Biochemist: The target is an HPt domain-containing protein from Lachnospiraceae.

Target sequence: MSMVDELKELGANVDEAMQRFMNNAALYEKMLKKLPNMMKGKQVMEAIETGNIDGAIEIAHTLKGVLGNLSITPLYEAYTDIVALLRQNDMEKAKSILENSFPVEEKVAACIEKYQ

Starting minibinder: DEDEDEDEDARIIQQLLNAYFFGRDGSDFIRFLEESGSPKARRYLRLARAILRDYRDNGRLSARGRRDYEELRELAADVIEEYFDHLASRR

The predicted pose of the binder on its target:
């Protein structure tokens, strides 16, 4: 089983990614390997809890972009909602979604790190 | 006159449209290509536009259009990495 096959089981839309990466699986895998160092969900939570909401939005928006480009659909959808809720000042709902996303973030990062 | 050739051209165009817009962040990727100053990003954008015009004008890809697509694919690794570096640098 490959890294990409495992990520598909975790919700990655690999067919979408292959179209975006022009069927270059090696390129997709190379970019996936950057994700664990960019996975900053805990930093988003910390920024919210210390009142740095602009900082939280900046981090979450970057993660949304990266996750979307890598087709990690469940996390992309979570961060889309988190960014929108932070911009509406709904910190409690944003924190709830963020907290519920941590297990998936950990599984995705652990999967990729196994193949480093 | 081959269904196989037309199917392949359509598949190339669909892949190019997904790459040109780069999925869910399409407008951001195009803006990056236009504004980065990178020679590879500028070439990538020019090739993408030329290929799309070729298909639009002819209903299929010419031999030049297919060669342009192969060059675009060769550039893609560096250009996509430049884009991810750009995303990582945002605050």
């Amino acid at each position: 089983m490959s890294m990409v096959d495992e990520l598909k089981e975790l919700g990655a839309n690999v067919d979408e990614a292959m179209q975006r990466f022009m069927n270059n699986a090696a390129l997709y895998e190379k970019m996936l390997k950057k994700l664990p160092n960019m996975m900053k969900g805990k930093q988003v939570m910390e920024a919210i809890e210390t009142g740095n909401i602009d900082g939280a939005i900046e981090i979450a928006h970057t993660l949304k972009g990266v996750l979307g480009n890598l087709s990690i659909t469940p996390l992309y959808e979570a961060y889309t909602d988190i960014v929108a809720l932070l911009r509406q000042n709904d910190m409690e709902k944003a924190k709830s979604i963020l907290e519920n996303s941590f297990p998936v973030e950990e599984k995705v990062a652990a999967c990729i790190e196994k193949y480093q | 006159d081959e269904d196989e050739d037309e199917d392949e051209d359509a598949r190339i165009i669909q892949q190019l449209l997904n790459a040109y817009f780069f999925g869910r962040d399409g407008s951001d990727f195009i803006r990056f290509l236009e504004e980065s100053g990178s020679p590879k990003a500028r070439r990538y954008l020019r090739l993408a536009r030329a290929i799309l015009r070729d298909y639009r004008d002819n209903g299929r890809l010419s031999a030049r259009g297919r060669r342009d697509y192969e060059e675009l694919r060769e550039l893609a690794a560096d250009v996509i990495e430049e884009y991810f570096d750009h995303l990582a640098s945002r605050r």

Structural biologist: All structures and effects here come from computed models assessed at the interface, not from measurements.

Biochemist: What happens with the binder's Phe22 to Leu, in a loop, and Ile80 to Val, in helix 4?

Structural biologist: The pair is expected to enhance affinity. Leu22 keeps the packing on the target's Arg20 and Phe21 but leaves Asn69, while Val80 keeps Met31 and trades Phe21 for Leu27. Smaller hydrophobic side chains may fit more easily, though neither mutation can take the credit alone. This becomes the template.

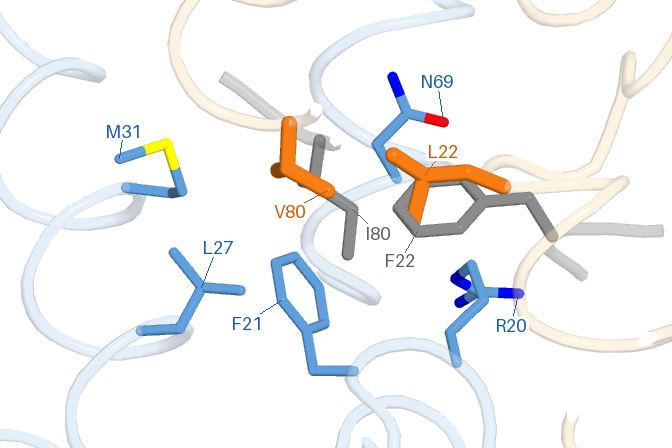
Phe22 to Leu and Ile80 to Val by Arg20, Phe21, Leu27, Met31 and Asn69, with old side chains gray, new ones orange and target residues blue. Throughout, dashed lines are the polar contacts of just the one model drawn; the text counts only contacts that most of the models share.

Biochemist: And Asp28 to Glu in helix 2, Phe84 to Leu in helix 4, and Arg91 to Lys at the C-terminus?

Structural biologist: Predicted affinity drops sharply, and the model finds no reliable placement for the binder, so the new contacts are unknown. Phe84 packs against the target's Met31, Asn69 and Leu70 in the template, making the loss of its ring a plausible cause.

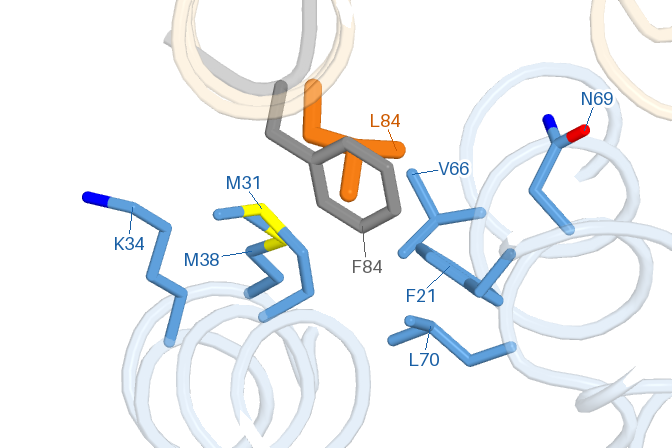
Phe84 to Leu, with the target's Met31, Asn69, Leu70 and neighbors.

Biochemist: What about Arg91 to Leu alone?

Structural biologist: That is expected to enhance affinity greatly. Arginine puts a positive charge near the target's Lys40, whereas leucine nestles against Met38, Lys40, Ile59, Thr62 and Leu63. It probably both relieves repulsion and fills a largely hydrophobic patch. The binder's Arg73 also gains a hydrogen bond to the target's Met22 backbone. Leu91 joins the template.

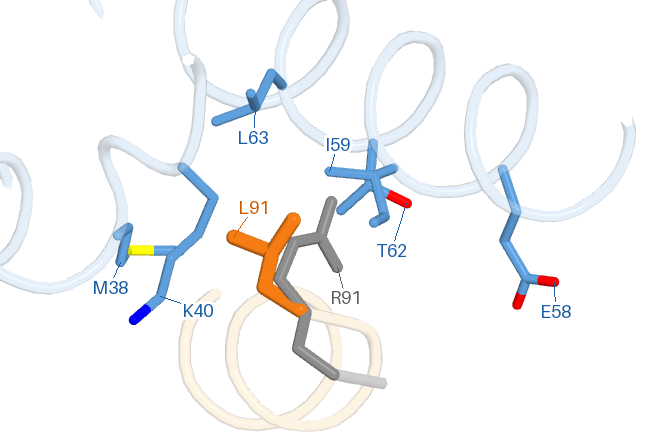
Arg91 to Leu among the target's Met38, Lys40, Ile59, Thr62 and Leu63.

Biochemist: How about Glu81 to Arg with Ala88 to Gly, both in helix 4?

Structural biologist: They are expected to reduce affinity. Glu81 forms salt bridges with the target's Lys30 and Lys34, which arginine cannot do, and glycine gives up most of Ala88's contact with Met38. Either loss could matter.

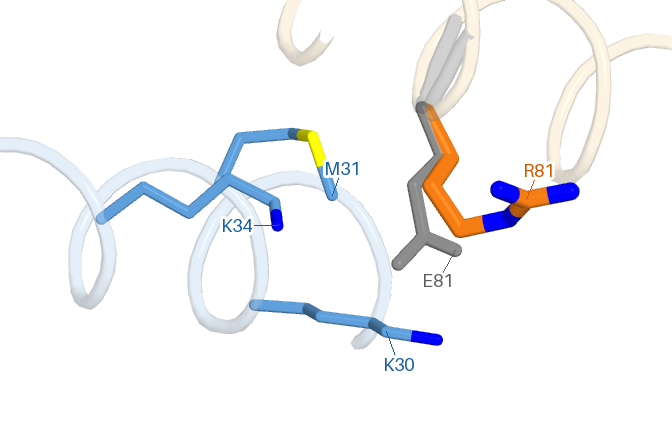
Glu81 to Arg near the target's Lys30, Met31 and Lys34.

Biochemist: Suppose Asn18 to Gln in helix 1, Asp25 to Glu in the following loop, and Phe84 to Val?

Structural biologist: A large reduction in affinity is predicted. Gln18 loses a hydrogen bond to the target's Gln19, and Glu25 loses the salt bridge to Lys64. Val84 touches Met31 and Met38 but no longer Lys34, Asn69 or Leu70, so it seems too short to replace the ring.

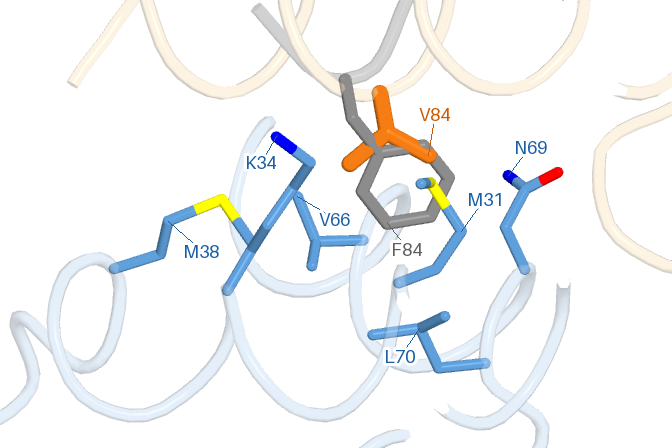
Phe84 to Val, with the target's Met31, Lys34, Met38, Asn69 and Leu70.

Biochemist: What of Gly23 to Leu in that loop, with Ala77 to Glu and Arg90 to Met in helix 4?

Structural biologist: Expected affinity hardly moves. Leu23 gains packing on the target's Gly65 and Asn69, plus a backbone hydrogen bond to Asn69. Glu77 swaps packing on Leu27 for a hydrogen bond to Asn24, and Met90 forfeits a salt bridge with Glu58. Gains and losses may cancel, and the template stays.

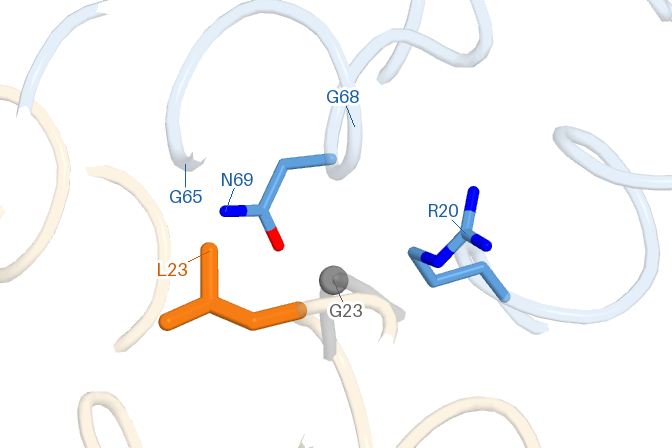
Gly23 to Leu beside the target's Arg20, Gly65, Gly68 and Asn69.

Biochemist: And the loop mutation Arg24 to Pro?

Structural biologist: It should leave affinity about the same. Arginine pairs with the target's Glu16 and hydrogen-bonds to Thr73, but sits near the like-charged Arg20. Proline sheds all of that, keeps the packing on Tyr76 and adds Gly68, apparently an even trade. It is not adopted here.

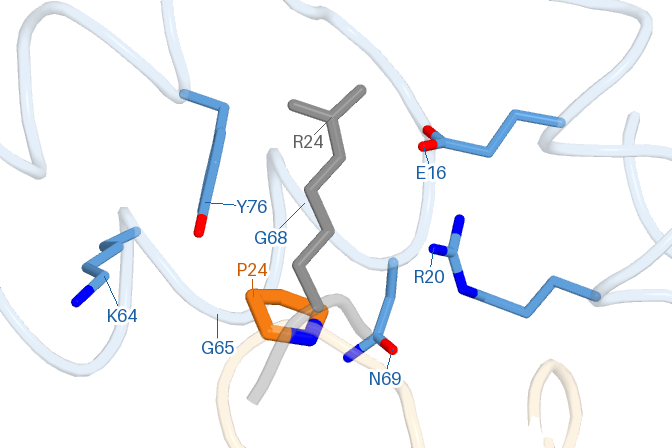
Arg24 to Pro, with the target's Glu16, Arg20, Gly68 and Tyr76.

Biochemist: What does Asp28 to Glu do by itself?

Structural biologist: No real change in affinity is expected. The longer side chain loses a hydrogen bond to the target's His61, suggesting that bond contributes little. The earlier failure to place the binder therefore points more toward its position 84 or 91.

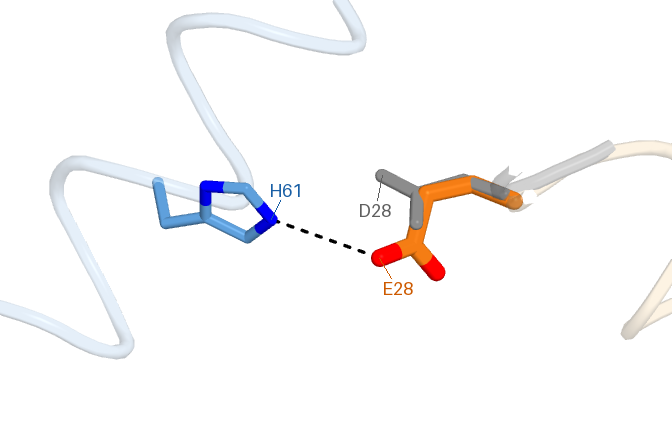
Asp28 to Glu next to the target's His61.

Biochemist: How does Tyr44 to Phe, in helix 3, fare with Leu91 to Arg?

Structural biologist: This design is expected to reduce affinity greatly. Tyr44 has only a glancing contact to lose, with the target's Met22. Arg91 abandons leucine's hydrophobic patch and just grazes Glu58. As it reverses an earlier gain, it is the likelier cause.

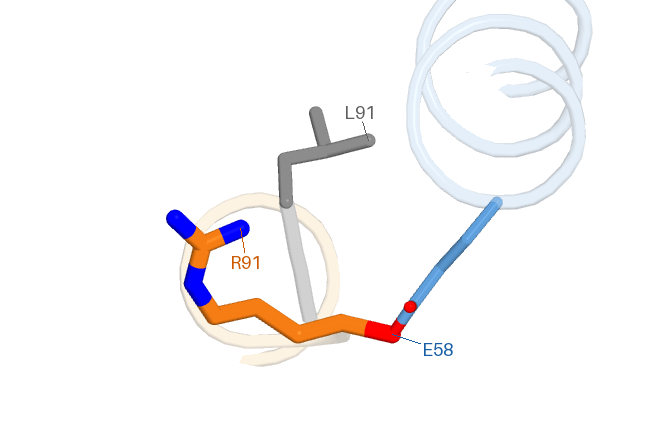
Leu91 to Arg near the target's Glu58, with the old binder laid onto the new pose.

Biochemist: And Asp25 to Glu, Tyr83 to Leu in helix 4, and Leu91 to Glu?

Structural biologist: Modelled affinity falls steeply. Glu91 might seem a partner for the target's Lys40, but it scarcely reaches it and loses leucine's packing. Glu25 again drops the Lys64 salt bridge, while either residue at the binder's position 83 only brushes the target's Asn69. The patch seems to favor a nonpolar side chain over either charge.

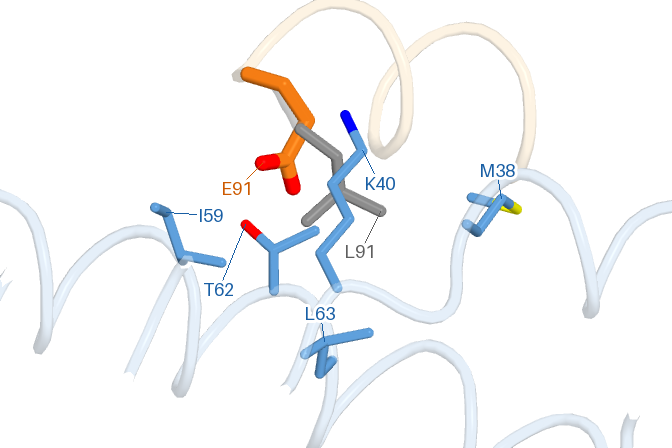
Leu91 to Glu by the target's Met38, Lys40, Ile59, Thr62 and Leu63.

Biochemist: What about Arg24 to Val, Glu81 to Ser and Phe84 to His?

Structural biologist: Together they are expected to reduce affinity substantially. Val24 packs much as proline does, but Ser81 cannot form salt bridges with the target's Lys30 and Lys34. His84 retains Met31 and Leu70 while losing Lys34 and Asn69, and its smaller, more polar ring may suit this surface less well.

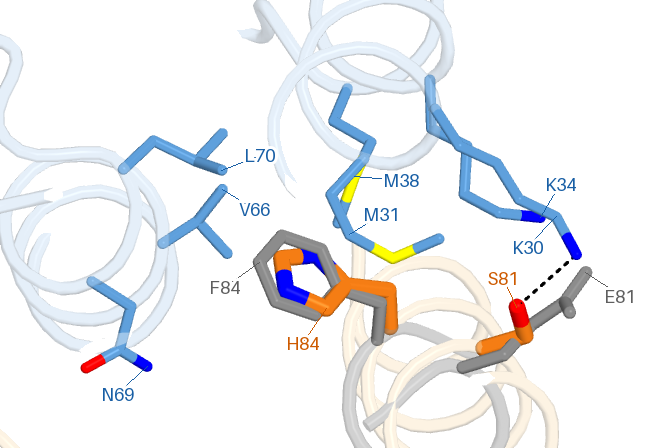
Phe84 to His and Glu81 to Ser, with the target's Lys30, Met31, Lys34, Asn69 and Leu70.

Biochemist: Then Asn18 to Ala, with Ala63 to Pro and Ala76 to Leu in helix 4?

Structural biologist: These are expected to enhance affinity. Ala76 barely reaches the target, whereas leucine packs against its Phe21, Met22 and Leu27. Ala18 still rests on Gln19 without the hydrogen bond, and Pro63 makes no lasting contact. Filling that hydrophobic space probably outweighs the contacts lost, though Leu76 is not isolated. All three enter the template.

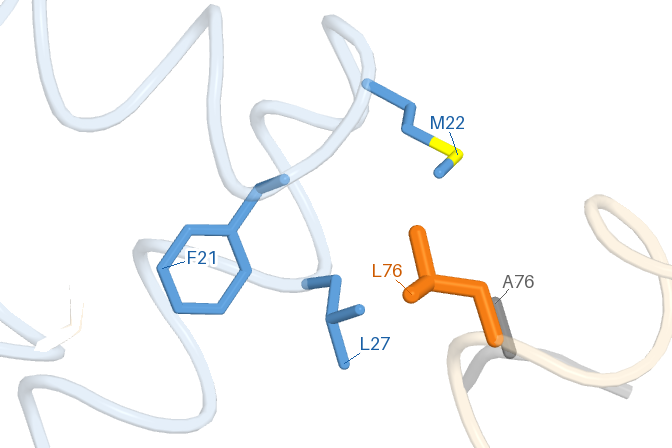
Ala76 to Leu against the target's Phe21, Met22 and Leu27.

Biochemist: And Leu72 to Ala with Arg73 to Leu, in the same helix?

Structural biologist: Affinity is predicted to fall. Ala72 loses its hold on the target's Met22. The binder's Leu73 and Leu16 now pack on that methionine, but apparently do not compensate.

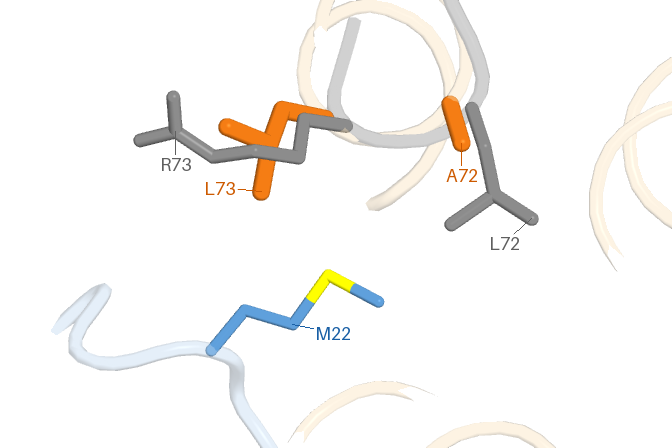
Arg73 to Leu and Leu72 to Ala around the target's Met22.

Biochemist: What if Glu8 to Arg, in helix 1, accompanies Arg24 to Pro and Asp28 to Glu?

Structural biologist: The combination is expected to enhance affinity and becomes the template. Pro24 keeps the packing on the target's Gly68 and Tyr76 without a positive charge beside Lys64. The binder's Asp25 regains its salt bridge to that lysine, and Leu22 gains a backbone hydrogen bond to the target's Asn69. Glu28 loses the His61 bond, and Arg8 has no stable contact. The loop may sit better, but Pro24 and Glu28 are each neutral on an earlier template, so the cause is uncertain.

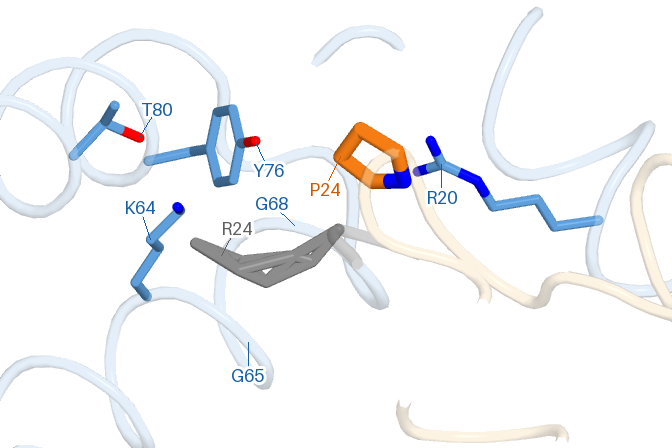
Arg24 to Pro, with the target's Arg20, Lys64, Gly68 and Tyr76.

Biochemist: How about Ala19 to Arg in helix 1, Glu28 to Leu and Leu76 to Asn?

Structural biologist: Lower affinity is expected. Arg19 leaves the target's Met22 to hydrogen-bond with the Arg20 backbone, and Leu28 packs on His61. Polar Asn76 keeps Met22 but loses Phe21 and Leu27, which fits a preference for a hydrophobic residue there.

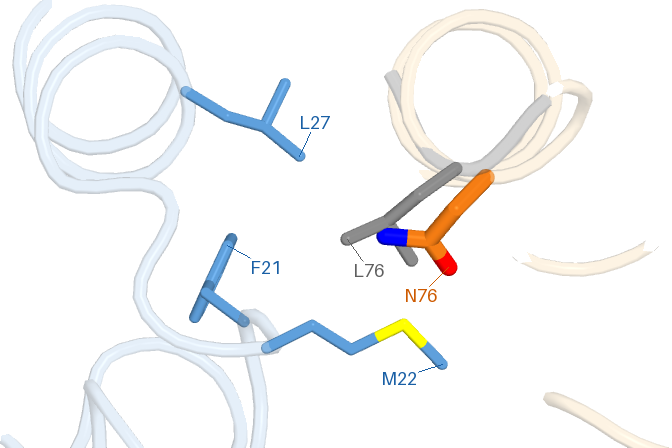
Leu76 to Asn by the target's Phe21, Met22 and Leu27.

Biochemist: And Tyr69 to Ile, Glu81 to Tyr and Leu87 to Trp, all in helix 4?

Structural biologist: They are expected to reduce affinity sharply. Ile69 loses contact with the target's Met22, Tyr81 gives up the Lys30 salt bridge, and Trp87 packs on Thr62 and Val66 just as leucine does. The binder's loop also loses polar contacts with the target's Lys64, Asn69 and Tyr76, so the added bulk may shift the fit.

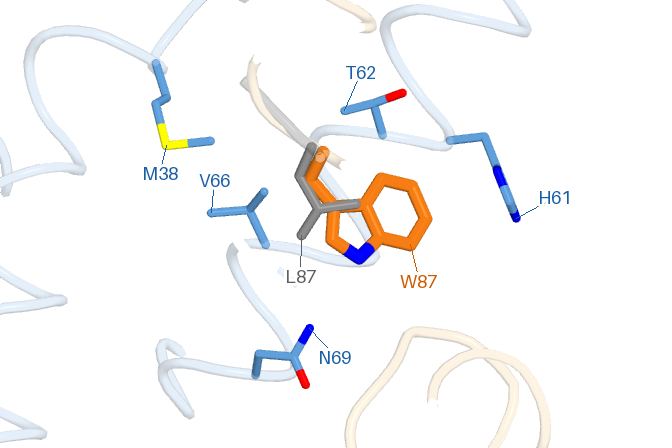
Leu87 to Trp near the target's Thr62 and Val66.

Biochemist: What about Glu81 to Asp?

Structural biologist: Predicted affinity is essentially unchanged. Aspartate loses packing on the target's Lys30 and Met31 but forms salt bridges with Lys30 and Lys34. Charge seems to matter more than length, and the template keeps Glu81.

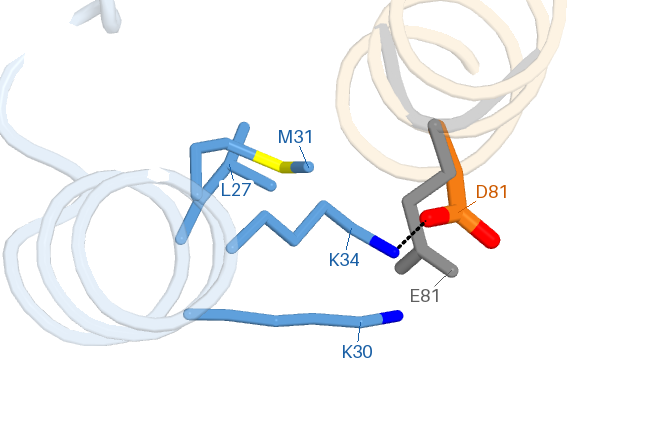
Glu81 to Asp with the target's Lys30, Met31 and Lys34.

Biochemist: And Ala77 to Leu?

Structural biologist: That is expected to reduce affinity. Both side chains pack on the target's Leu27, but with leucine the binder's Leu22 and Asp25 lose hydrogen bonds to the target's Asn69 and Tyr76. The extra bulk may nudge the binder out of position.

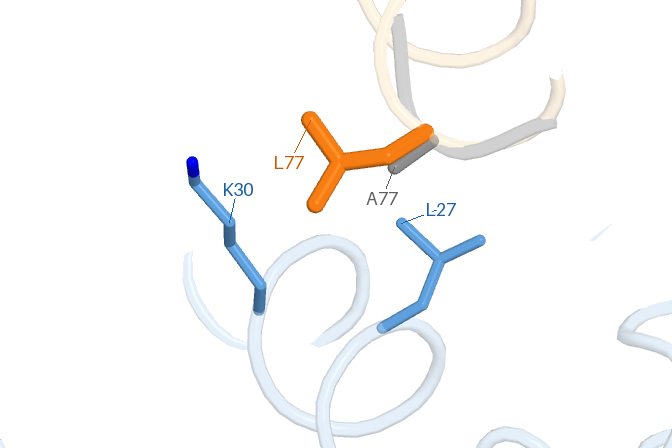
Ala77 to Leu beside the target's Leu27 and Lys30.

Biochemist: Which design comes out best overall?

Structural biologist: The current template, with a confidently modelled interface and far higher expected affinity than the start. It carries Glu8 to Arg, Asn18 to Ala, Phe22 to Leu, Arg24 to Pro, Asp28 to Glu, Ala63 to Pro, Ala76 to Leu, Ile80 to Val and Arg91 to Leu.

Final sequence: DEDEDEDRDARIIQQLLAAYFLGPDGSEFIRFLEESGSPKARRYLRLARAILRDYRDNGRLSPRGRRDYEELRELLADVVEEYFDHLASRL

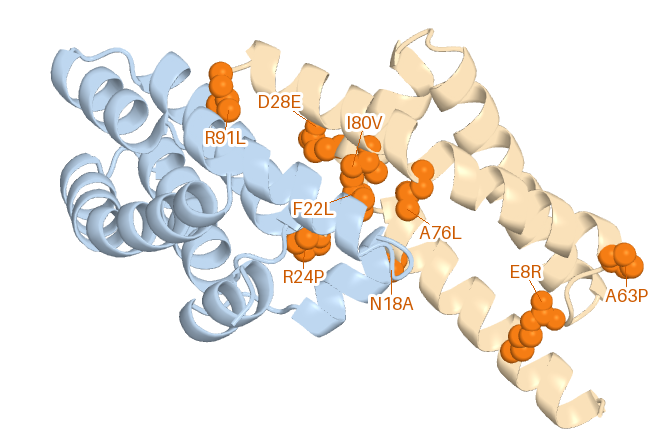
The final complex, with the target pale blue, the binder pale orange and side chains that differ from the start as orange spheres.

Biochemist: So what does this target want from a binder?

Structural biologist: The predictions favor a hydrophobic face along the binder's helix 4 and C-terminus. The clearest case is Leu91, in the target's patch around Met38, Ile59 and Leu63. Evidence from combined mutations supports Phe84 against the target's Met31 and Leu70, and Leu72, Leu76 and Val80 across its Phe21, Met22, Leu27 and Met31 surface.

They also favor an acidic residue at the binder's position 81, facing the target's Lys30 and Lys34, and a loop with Leu22, Pro24 and Asp25 against the target's Asn69, Tyr76 and Lys64. On the binder, they argue against a charge at 91, a smaller residue at 84, a polar one at 76, losing the acid at 81, and replacing the small Ala77 with leucine.